# Changing a minibinder against an Azospirillum hemerythrin-like protein

The starting design was a 66-residue minibinder that laid two helices against a hemerythrin-like domain-containing protein from an unclassified Azospirillum. Every structure and binding outcome here was computed, and none was measured.

Target sequence: MHVGLRVIRDEHRTLAAVVDGLSVLAQRMAGGQDRPDFPLLEAIIAYIEGFPARLHHPKEDSVLFPAVQRRTRDLDDTIAELHRQHEEDYERVTRLRAGLARWQADPAEAAAFAADARDYARFTMHHMTIEESRILHALPALLTEEDWTEIDRAFDANQDPMTAPELTSDYAKLFQRIVLLAPAPVGLG

Starting binder sequence: MKARKFDPNNPEEYRDFIRYFLDFIGWYKFDGGPGSEDYDPEEADRRIAEFQAWLKANKAALRQIR

Structure prediction before any mutation:
């Protein structure tokens, strides 16, 4: 497997675990099953703001999708939709940040945040499922070795710190908390 | 695959833990889990049980990450 494809899939897998954790933990906290843990929710949102939007999506938009479009027109509509979803992601993450601040100031906002978190997780999983099933699945038969060299270079650089964390990093601690707190089968909560 | 315990003080073993975790997520969420065309309930139950046993075996190591 080309290193760029492995990195893309690992970044999707990490984000899937993170948004699943966000959704479930927010619902439990808003519903009174767990005490609110605002530092944890803040750390999750900060990860989402910092890596997918700043590093992962731009590499897809500027390197991966153009490489596909050089080889086929059959995925143009799918790629256009994925571009729109990257813009929608920014808006949704901004709303999550604002909703968390509102909940911290007013307990009555808990249910609205949890609903937004659940909707964000569904949106994100849908987005990545389209990329995995329609884009990434087609790449081995579609791309040339020159395309792969370009993609490998782009995705090997500035990888998601969650997938290659130092043991003492804040990202290793966030991963630990998600695994310990999220429910089966993904976690131990 | 057999469950592997990781040493929280060994960076290579921590990376292997992460890779094994992400391989399960890839299957469960994207490739062969519930809702997929290739879904096999009995095989899925076995894989989930194996993964859960592996996570449980590593709970103490996970708690040591600082």
């Amino acid at each position: 497997m080309h290193v760029g494809l492995r990195v893309i899939r690992d970044e999707h897998r990490t984000l899937a675990a993170v948004v699943d954790g966000l959704s479930v933990l927010a619902q439990r906290m808003a519903g009174g099953q767990d005490r609110p843990d605002f530092p944890l929710l803040e750390a999750i949102i900060a990860y989402i703001e910092g890596f997918p939007a700043r590093l992962h999506h731009p590499k897809e938009d500027s390197v991966l999708f153009p490489a596909v479009q050089r080889r086929t027109r059959d995925l143009d509509d799918t790629i256009a939709e994925l571009h729109r979803q990257h813009e929608e992601d920014y808006e949704r993450v901004t709303r999550l940040r604002a909703g968390l601040a509102r909940w911290q100031a007013d307990p009555a906002e808990a249910a609205a945040f949890a609903a937004d978190a659940r909707d964000y997780a569904r949106f994100t999983m849908h987005h990545m499922t389209i990329e995995e099933s329609r884009i990434l699945h087609a790449l081995p038969a579609l791309l040339t070795e020159e395309d792969w060299t370009e993609i490998d270079r782009a995705f090997d650089a500035n990888q998601d710190p969650m997938t290659a964390p130092e043991l003492t990093s804040d990202y290793a601690k966030l991963f630990q908390r998600i695994v310990l707190l999220a429910p089966a089968p993904v976690g131990l909560g | 695959m057999k469950a592997r315990k990781f040493d929280p003080n060994n960076p290579e073993e921590y990376r292997d833990f992460i890779r094994y975790f992400l391989d399960f997520i890839g299957w469960y969420k994207f490739d062969g889990g519930p809702g997929s065309e290739d879904y096999d309930p009995e095989e899925a139950d076995r894989r989930i049980a194996e993964f859960q046993a592996w996570l449980k075996a590593n709970k103490a190591a996970l708690r040591q990450i600082r």

On the binder's first helix, Tyr14, Phe17, Ile18 and Phe21 gathered around target Phe175. Further along, binder Asp23 and Lys29 formed salt bridges with target Arg13 and Asp20, and binder Phe30 lay among target His12, Arg13, Ala16, Met125, Met128 and Glu132. The second helix followed the target's loop from Ala184 to Leu188 and reached target Gln176 and Leu180. Each variant was made from the best design so far, called the reference, and compared with it.

1. With leucine 22 to alanine and tyrosine 28 to isoleucine, the binder plausibly bound the target less well, by prediction. Both first-helix positions lost reach: Ala22 kept target Arg13 but gave up Thr163, and Ile28 kept target Pro185 but gave up Val186. Smaller side chains probably covered less surface, though their separate effects were unknown.

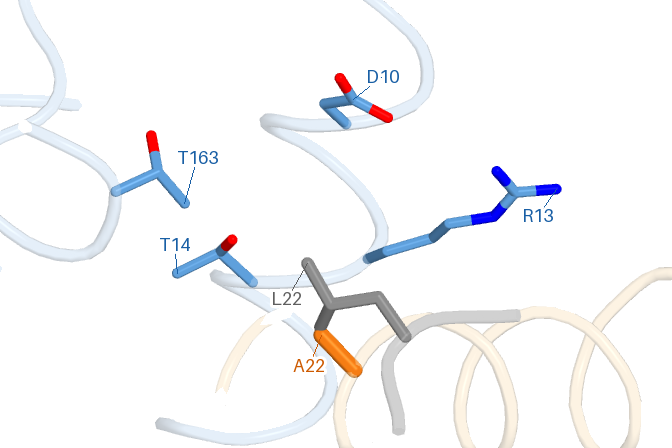
Leucine 22 to alanine near target Arg13 and Thr163, with the old side chain gray, the new one orange and target residues blue. In every panel, a dashed line is a polar contact in that particular model; the description keeps to bonds found in a majority of the models.

2. With leucine 62 to tyrosine, the binder was predicted to underperform the reference. This second-helix residue kept its backbone hydrogen bond to target Gln176 and its contact with Leu180, and added target Val179 and Leu188. However, binder Ile65 lost its own backbone bond to target Gln176, so the larger ring may have disturbed the binder's tail.

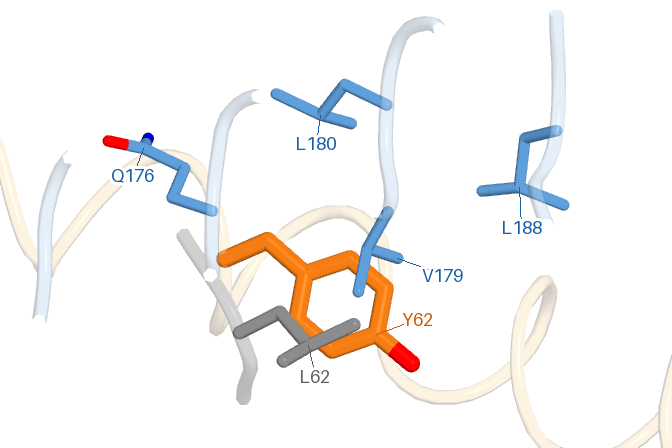
Leucine 62 to tyrosine beside target Gln176, Val179, Leu180 and Leu188.

3. Against the reference, phenylalanine 30 to valine with lysine 59 to tyrosine lost heavily on predicted binding. Val30 retained only target Met128 and Glu132 from the broad patch the ring had covered, while Tyr59 traded target Leu188 for Leu180. The underfilled patch was the likelier cause, although the changes were not separated.

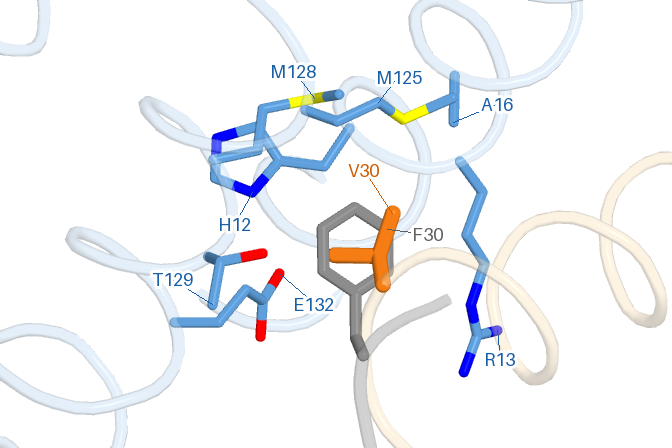
Phenylalanine 30 to valine among target His12, Arg13, Ala16, Met125, Met128 and Glu132.

4. When phenylalanine 24 went to leucine and phenylalanine 51 to leucine, predicted binding suffered greatly. Binder Phe24 had touched target Pro185, and binder Phe51 target Val186. Leu24 made no lasting contact, and Leu51 only grazed target Pro185. Either ring may have helped seat the helices against this loop.

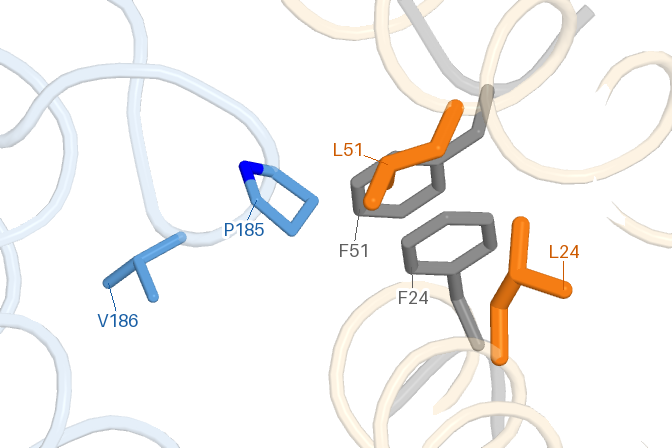
Phenylalanine 51 to leucine and phenylalanine 24 to leucine near target Pro185 and Val186.

5. With phenylalanine 21 to tyrosine, the binder ranked above the reference in predicted binding. The first-helix ring left target Ala17 but stayed against Phe175, Val179 and Val186, and gained a hydrogen bond to the backbone of target Val186. Loops often leave backbone groups free to pair, and the added hydroxyl probably exploited one while preserving the hydrophobic fit. This variant became the reference.

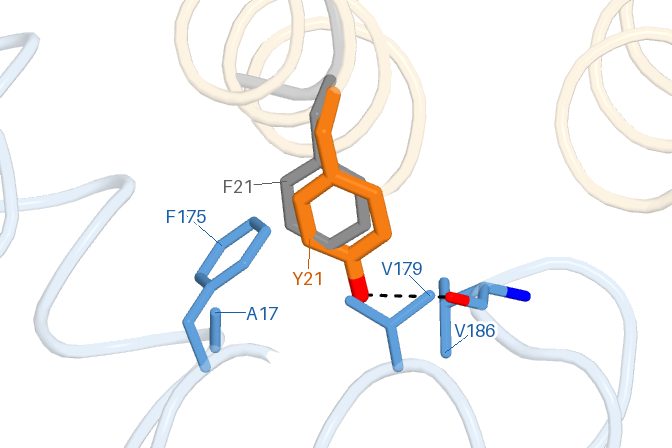
Phenylalanine 21 to tyrosine among target Ala17, Phe175, Val179 and Val186.

6. For modelled binding, tyrosine 21 to glycine with arginine 66 to histidine was strongly detrimental. Gly21 lost the hydrogen bond and nearly all the packing, merely brushing target Phe175. Terminal Arg66 had only skimmed target Ser169 and Lys173, and His66 held no contact. Position 21 seemed the likelier cause, since glycine both leaves a cavity and tends to weaken a helix.

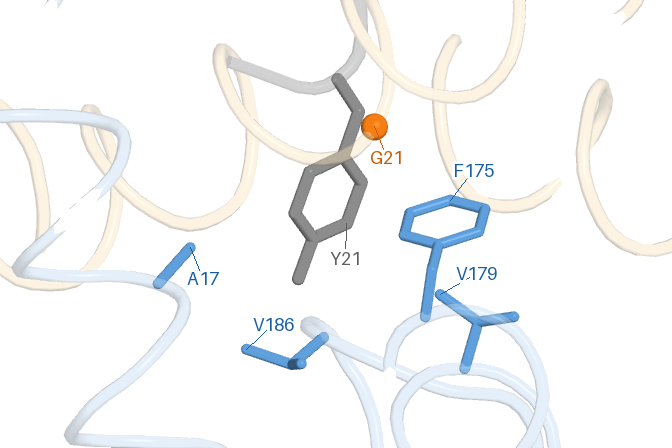
Tyrosine 21 to glycine among target Ala17, Phe175, Val179 and Val186.

7. With phenylalanine 51 to tryptophan, the binder was expected to bind the target far worse. In the reference, Phe51 lay only lightly against target Pro185 and Val186. Trp51 hydrogen-bonded to their backbone, but binder Tyr21 lost its bond to target Val186. The bulky indole may have disrupted the tyrosine's arrangement, a reminder that a new hydrogen bond can cost an existing one.

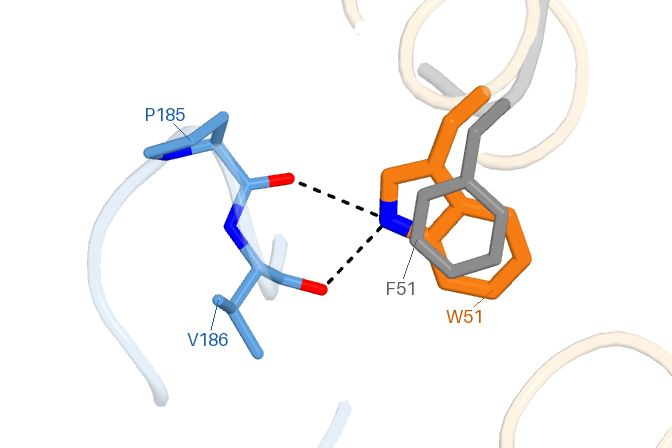
Phenylalanine 51 to tryptophan beside target Pro185 and Val186.

8. With phenylalanine 24 to valine, isoleucine 48 to methionine and glutamine 52 to valine, the binder roughly matched the reference in predicted binding. Val24 let go of target Pro185, while Met48 and Val52 still touched it. Val52 also lacked the glutamine's hydrogen bonds to the backbone of target Pro185 and Gly187. Those bonds and the ring at 24 appeared dispensable, unless the changes offset one another. The reference was kept.

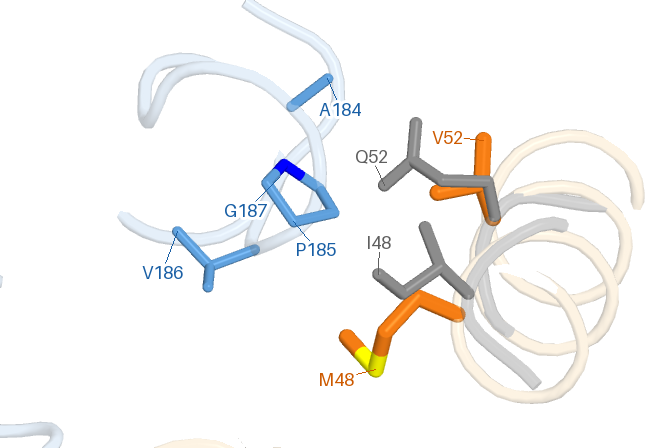
Glutamine 52 to valine and isoleucine 48 to methionine along target Ala184 to Gly187.

9. Against the reference, isoleucine 18 to tyrosine, lysine 29 to phenylalanine and phenylalanine 30 to tryptophan together won on computed binding. Ile18 had touched only target Phe175, whereas Tyr18 also covered target Met162 through Pro165 and hydrogen-bonded to the Met162 backbone. Phe29 added target Ala16 to the lysine's contact with Met125. Trp30 left target Ala16 but gained Arg13 and a hydrogen bond to Thr129. Broader aromatic coverage plausibly helped, though no single change could be credited. All three were carried forward.

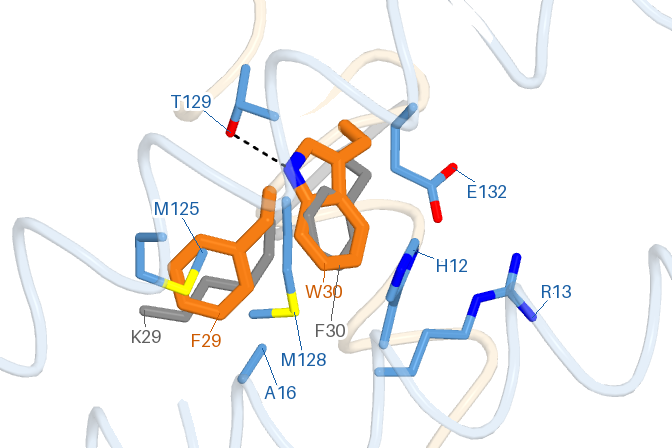
Phenylalanine 30 to tryptophan and lysine 29 to phenylalanine near target His12, Ala16, Met125 and Thr129.

10. When phenylalanine 29 went to leucine and leucine 55 to tyrosine, predicted binding suffered. Leu29 scarcely reached target Ala16 and Met125, which the ring had covered. On the second helix, Tyr55 exchanged target Gly187 for Leu180 and hydrogen-bonded to the backbone of target Val179, but binder Gln52 and Leu62 each lost a bond to the target. Either thinner packing or crowding could have been responsible.

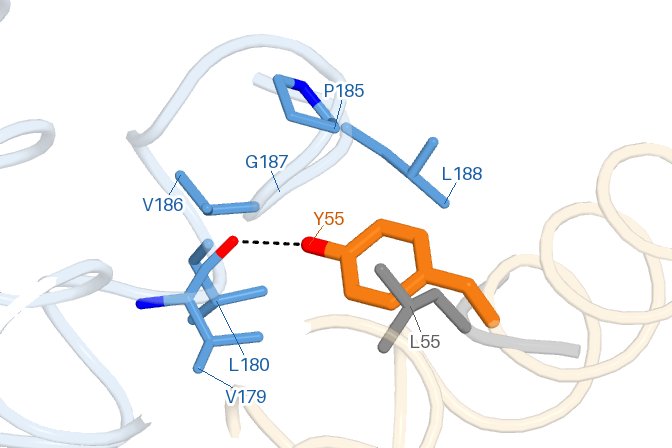
Leucine 55 to tyrosine near target Val179, Leu180, Gly187 and Leu188.

11. With glutamine 64 to serine, the binder ranked alongside the reference in predicted binding. Both side chains sat at the end of the second helix and only brushed target Gln176, so there was probably little to gain or lose. The change was not kept.

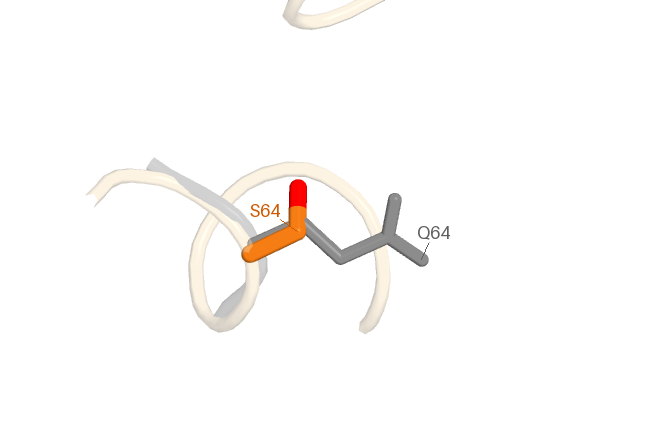
Glutamine 64 to serine, with no target residue close enough to be drawn.

12. As far as predicted binding went, tyrosine 18 to serine with leucine 62 to threonine was very detrimental. Ser18 abandoned the target stretch from Met162 to Pro165 and only grazed Phe175. Thr62 lost target Leu180 and the backbone bond to Gln176, and binder Arg63 lost the same contacts. Small polar residues apparently left both helices less well anchored, in unknown proportions.

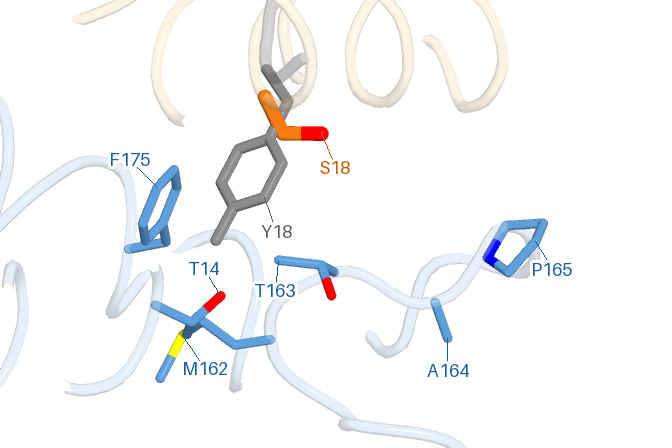
Tyrosine 18 to serine near target Met162 to Pro165 and Phe175.

13. With aspartate 23 to glutamate and phenylalanine 29 to methionine, the modelled binder plausibly bound less well. Glu23 kept the negative charge but lost the salt bridge to target Arg13, perhaps because its extra length misplaced the carboxylate. Met29 still met target Ala16 and Met125, though without a flat ring. This variant alone could not apportion the loss.

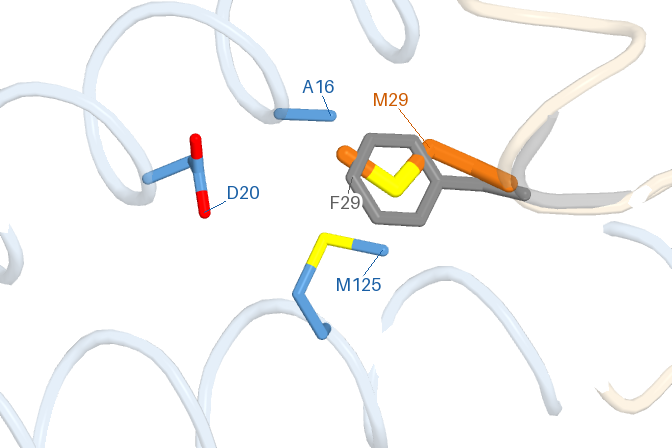
Phenylalanine 29 to methionine near target Ala16, Asp20 and Met125.

14. With tyrosine 21 to leucine, leucine 22 to isoleucine and aspartate 23 to asparagine, the binder was predicted to underperform the reference by a wide margin. Leu21 kept target Phe175 and Val179 but lost Val186 and its backbone bond. Ile22 touched target Asp10 and Arg13 as leucine had, and neutral Asn23 replaced the salt bridge to target Arg13 with a hydrogen bond. Losing the tyrosine and the charge pair probably mattered most.

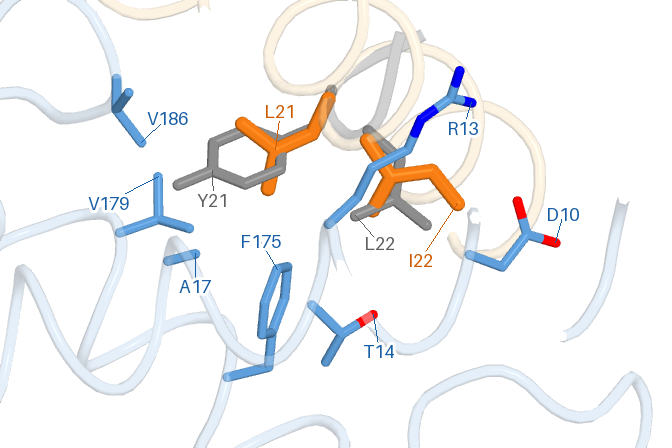
Tyrosine 21 to leucine and leucine 22 to isoleucine near target Asp10, Arg13, Phe175, Val179 and Val186.

15. Against the reference, phenylalanine 29 to methionine on its own lost on predicted binding. Met29 held target Met125 but not Ala16, suggesting that a rigid ring spanned this surface better than a flexible chain. This change could therefore have accounted for the loss in variant 13, leaving the cost of Glu23 uncertain.

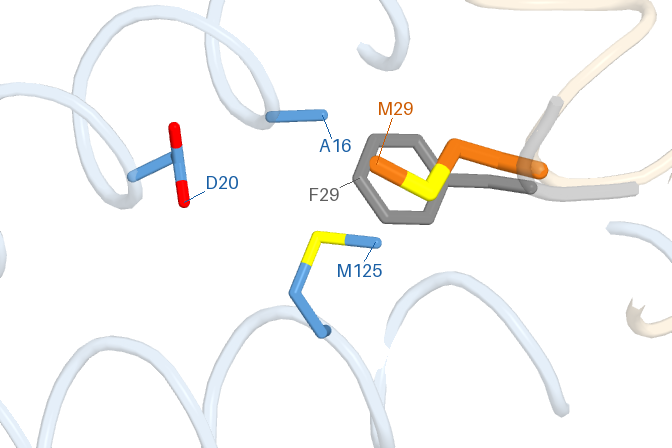
Phenylalanine 29 to methionine beside target Ala16, Asp20 and Met125.

16. When phenylalanine 24 went to valine and tryptophan 30 to phenylalanine, predicted binding improved. Val24 again released target Pro185. Phe30 gave up target Arg13 and the hydrogen bond to Thr129, but regained Ala16 and kept the rest of the patch. Binder Tyr21 also gained target Ala17, and binder Phe29 reached target Asp20. The smaller side chains may have let the first helix settle, though the contacts did not show which change helped. Both were kept.

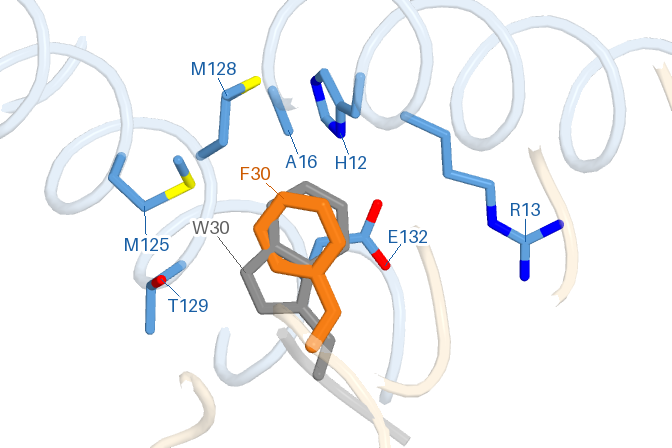
Tryptophan 30 to phenylalanine among target His12, Arg13, Ala16, Met125, Thr129 and Glu132.

Variant 16 was the best design overall, with a confidently modelled interface and predicted binding far better than the start's. It differed from the start at Tyr18, Tyr21, Val24 and Phe29.

Final binder sequence: MKARKFDPNNPEEYRDFYRYYLDVIGWYFFDGGPGSEDYDPEEADRRIAEFQAWLKANKAALRQIR

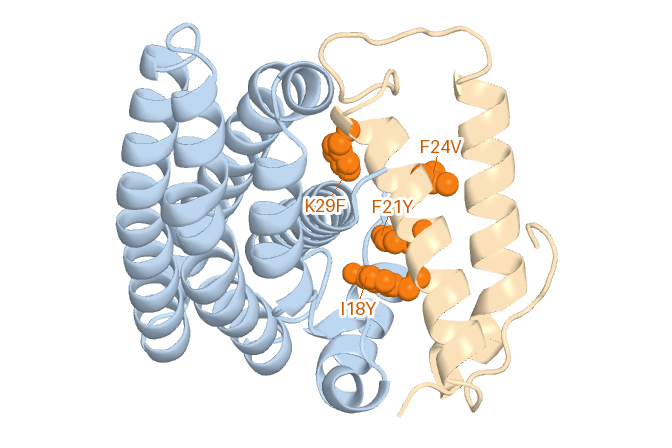
The final complex, with the target pale blue, the binder pale orange and side chains that differ from the start as orange spheres.

For this target, the predictions favored aromatic side chains along the binder's first helix. The clearest cases were tyrosine at 21, lying against target Phe175 and Val179 while bonding to the Val186 backbone, and phenylalanine at 29, spanning target Ala16 and Met125. Evidence from combined changes also favored tyrosine at 18, near target Thr163 and Phe175, a ring at 30, preferably phenylalanine, by target His12 and Met128, and aspartate at 23, opposite target Arg13. On the second helix, the predictions favored keeping phenylalanine at 51 and leucines at 55 and 62, with backbone bonds from the binder's end to target Gln176. Position 24 accepted valine and position 64 serine. The predictions argued against shrinking the rings at 18, 21, 29 and 30 to non-aromatic residues, and against larger rings at 51, 62 and possibly 55, where new contacts came at the expense of existing hydrogen bonds.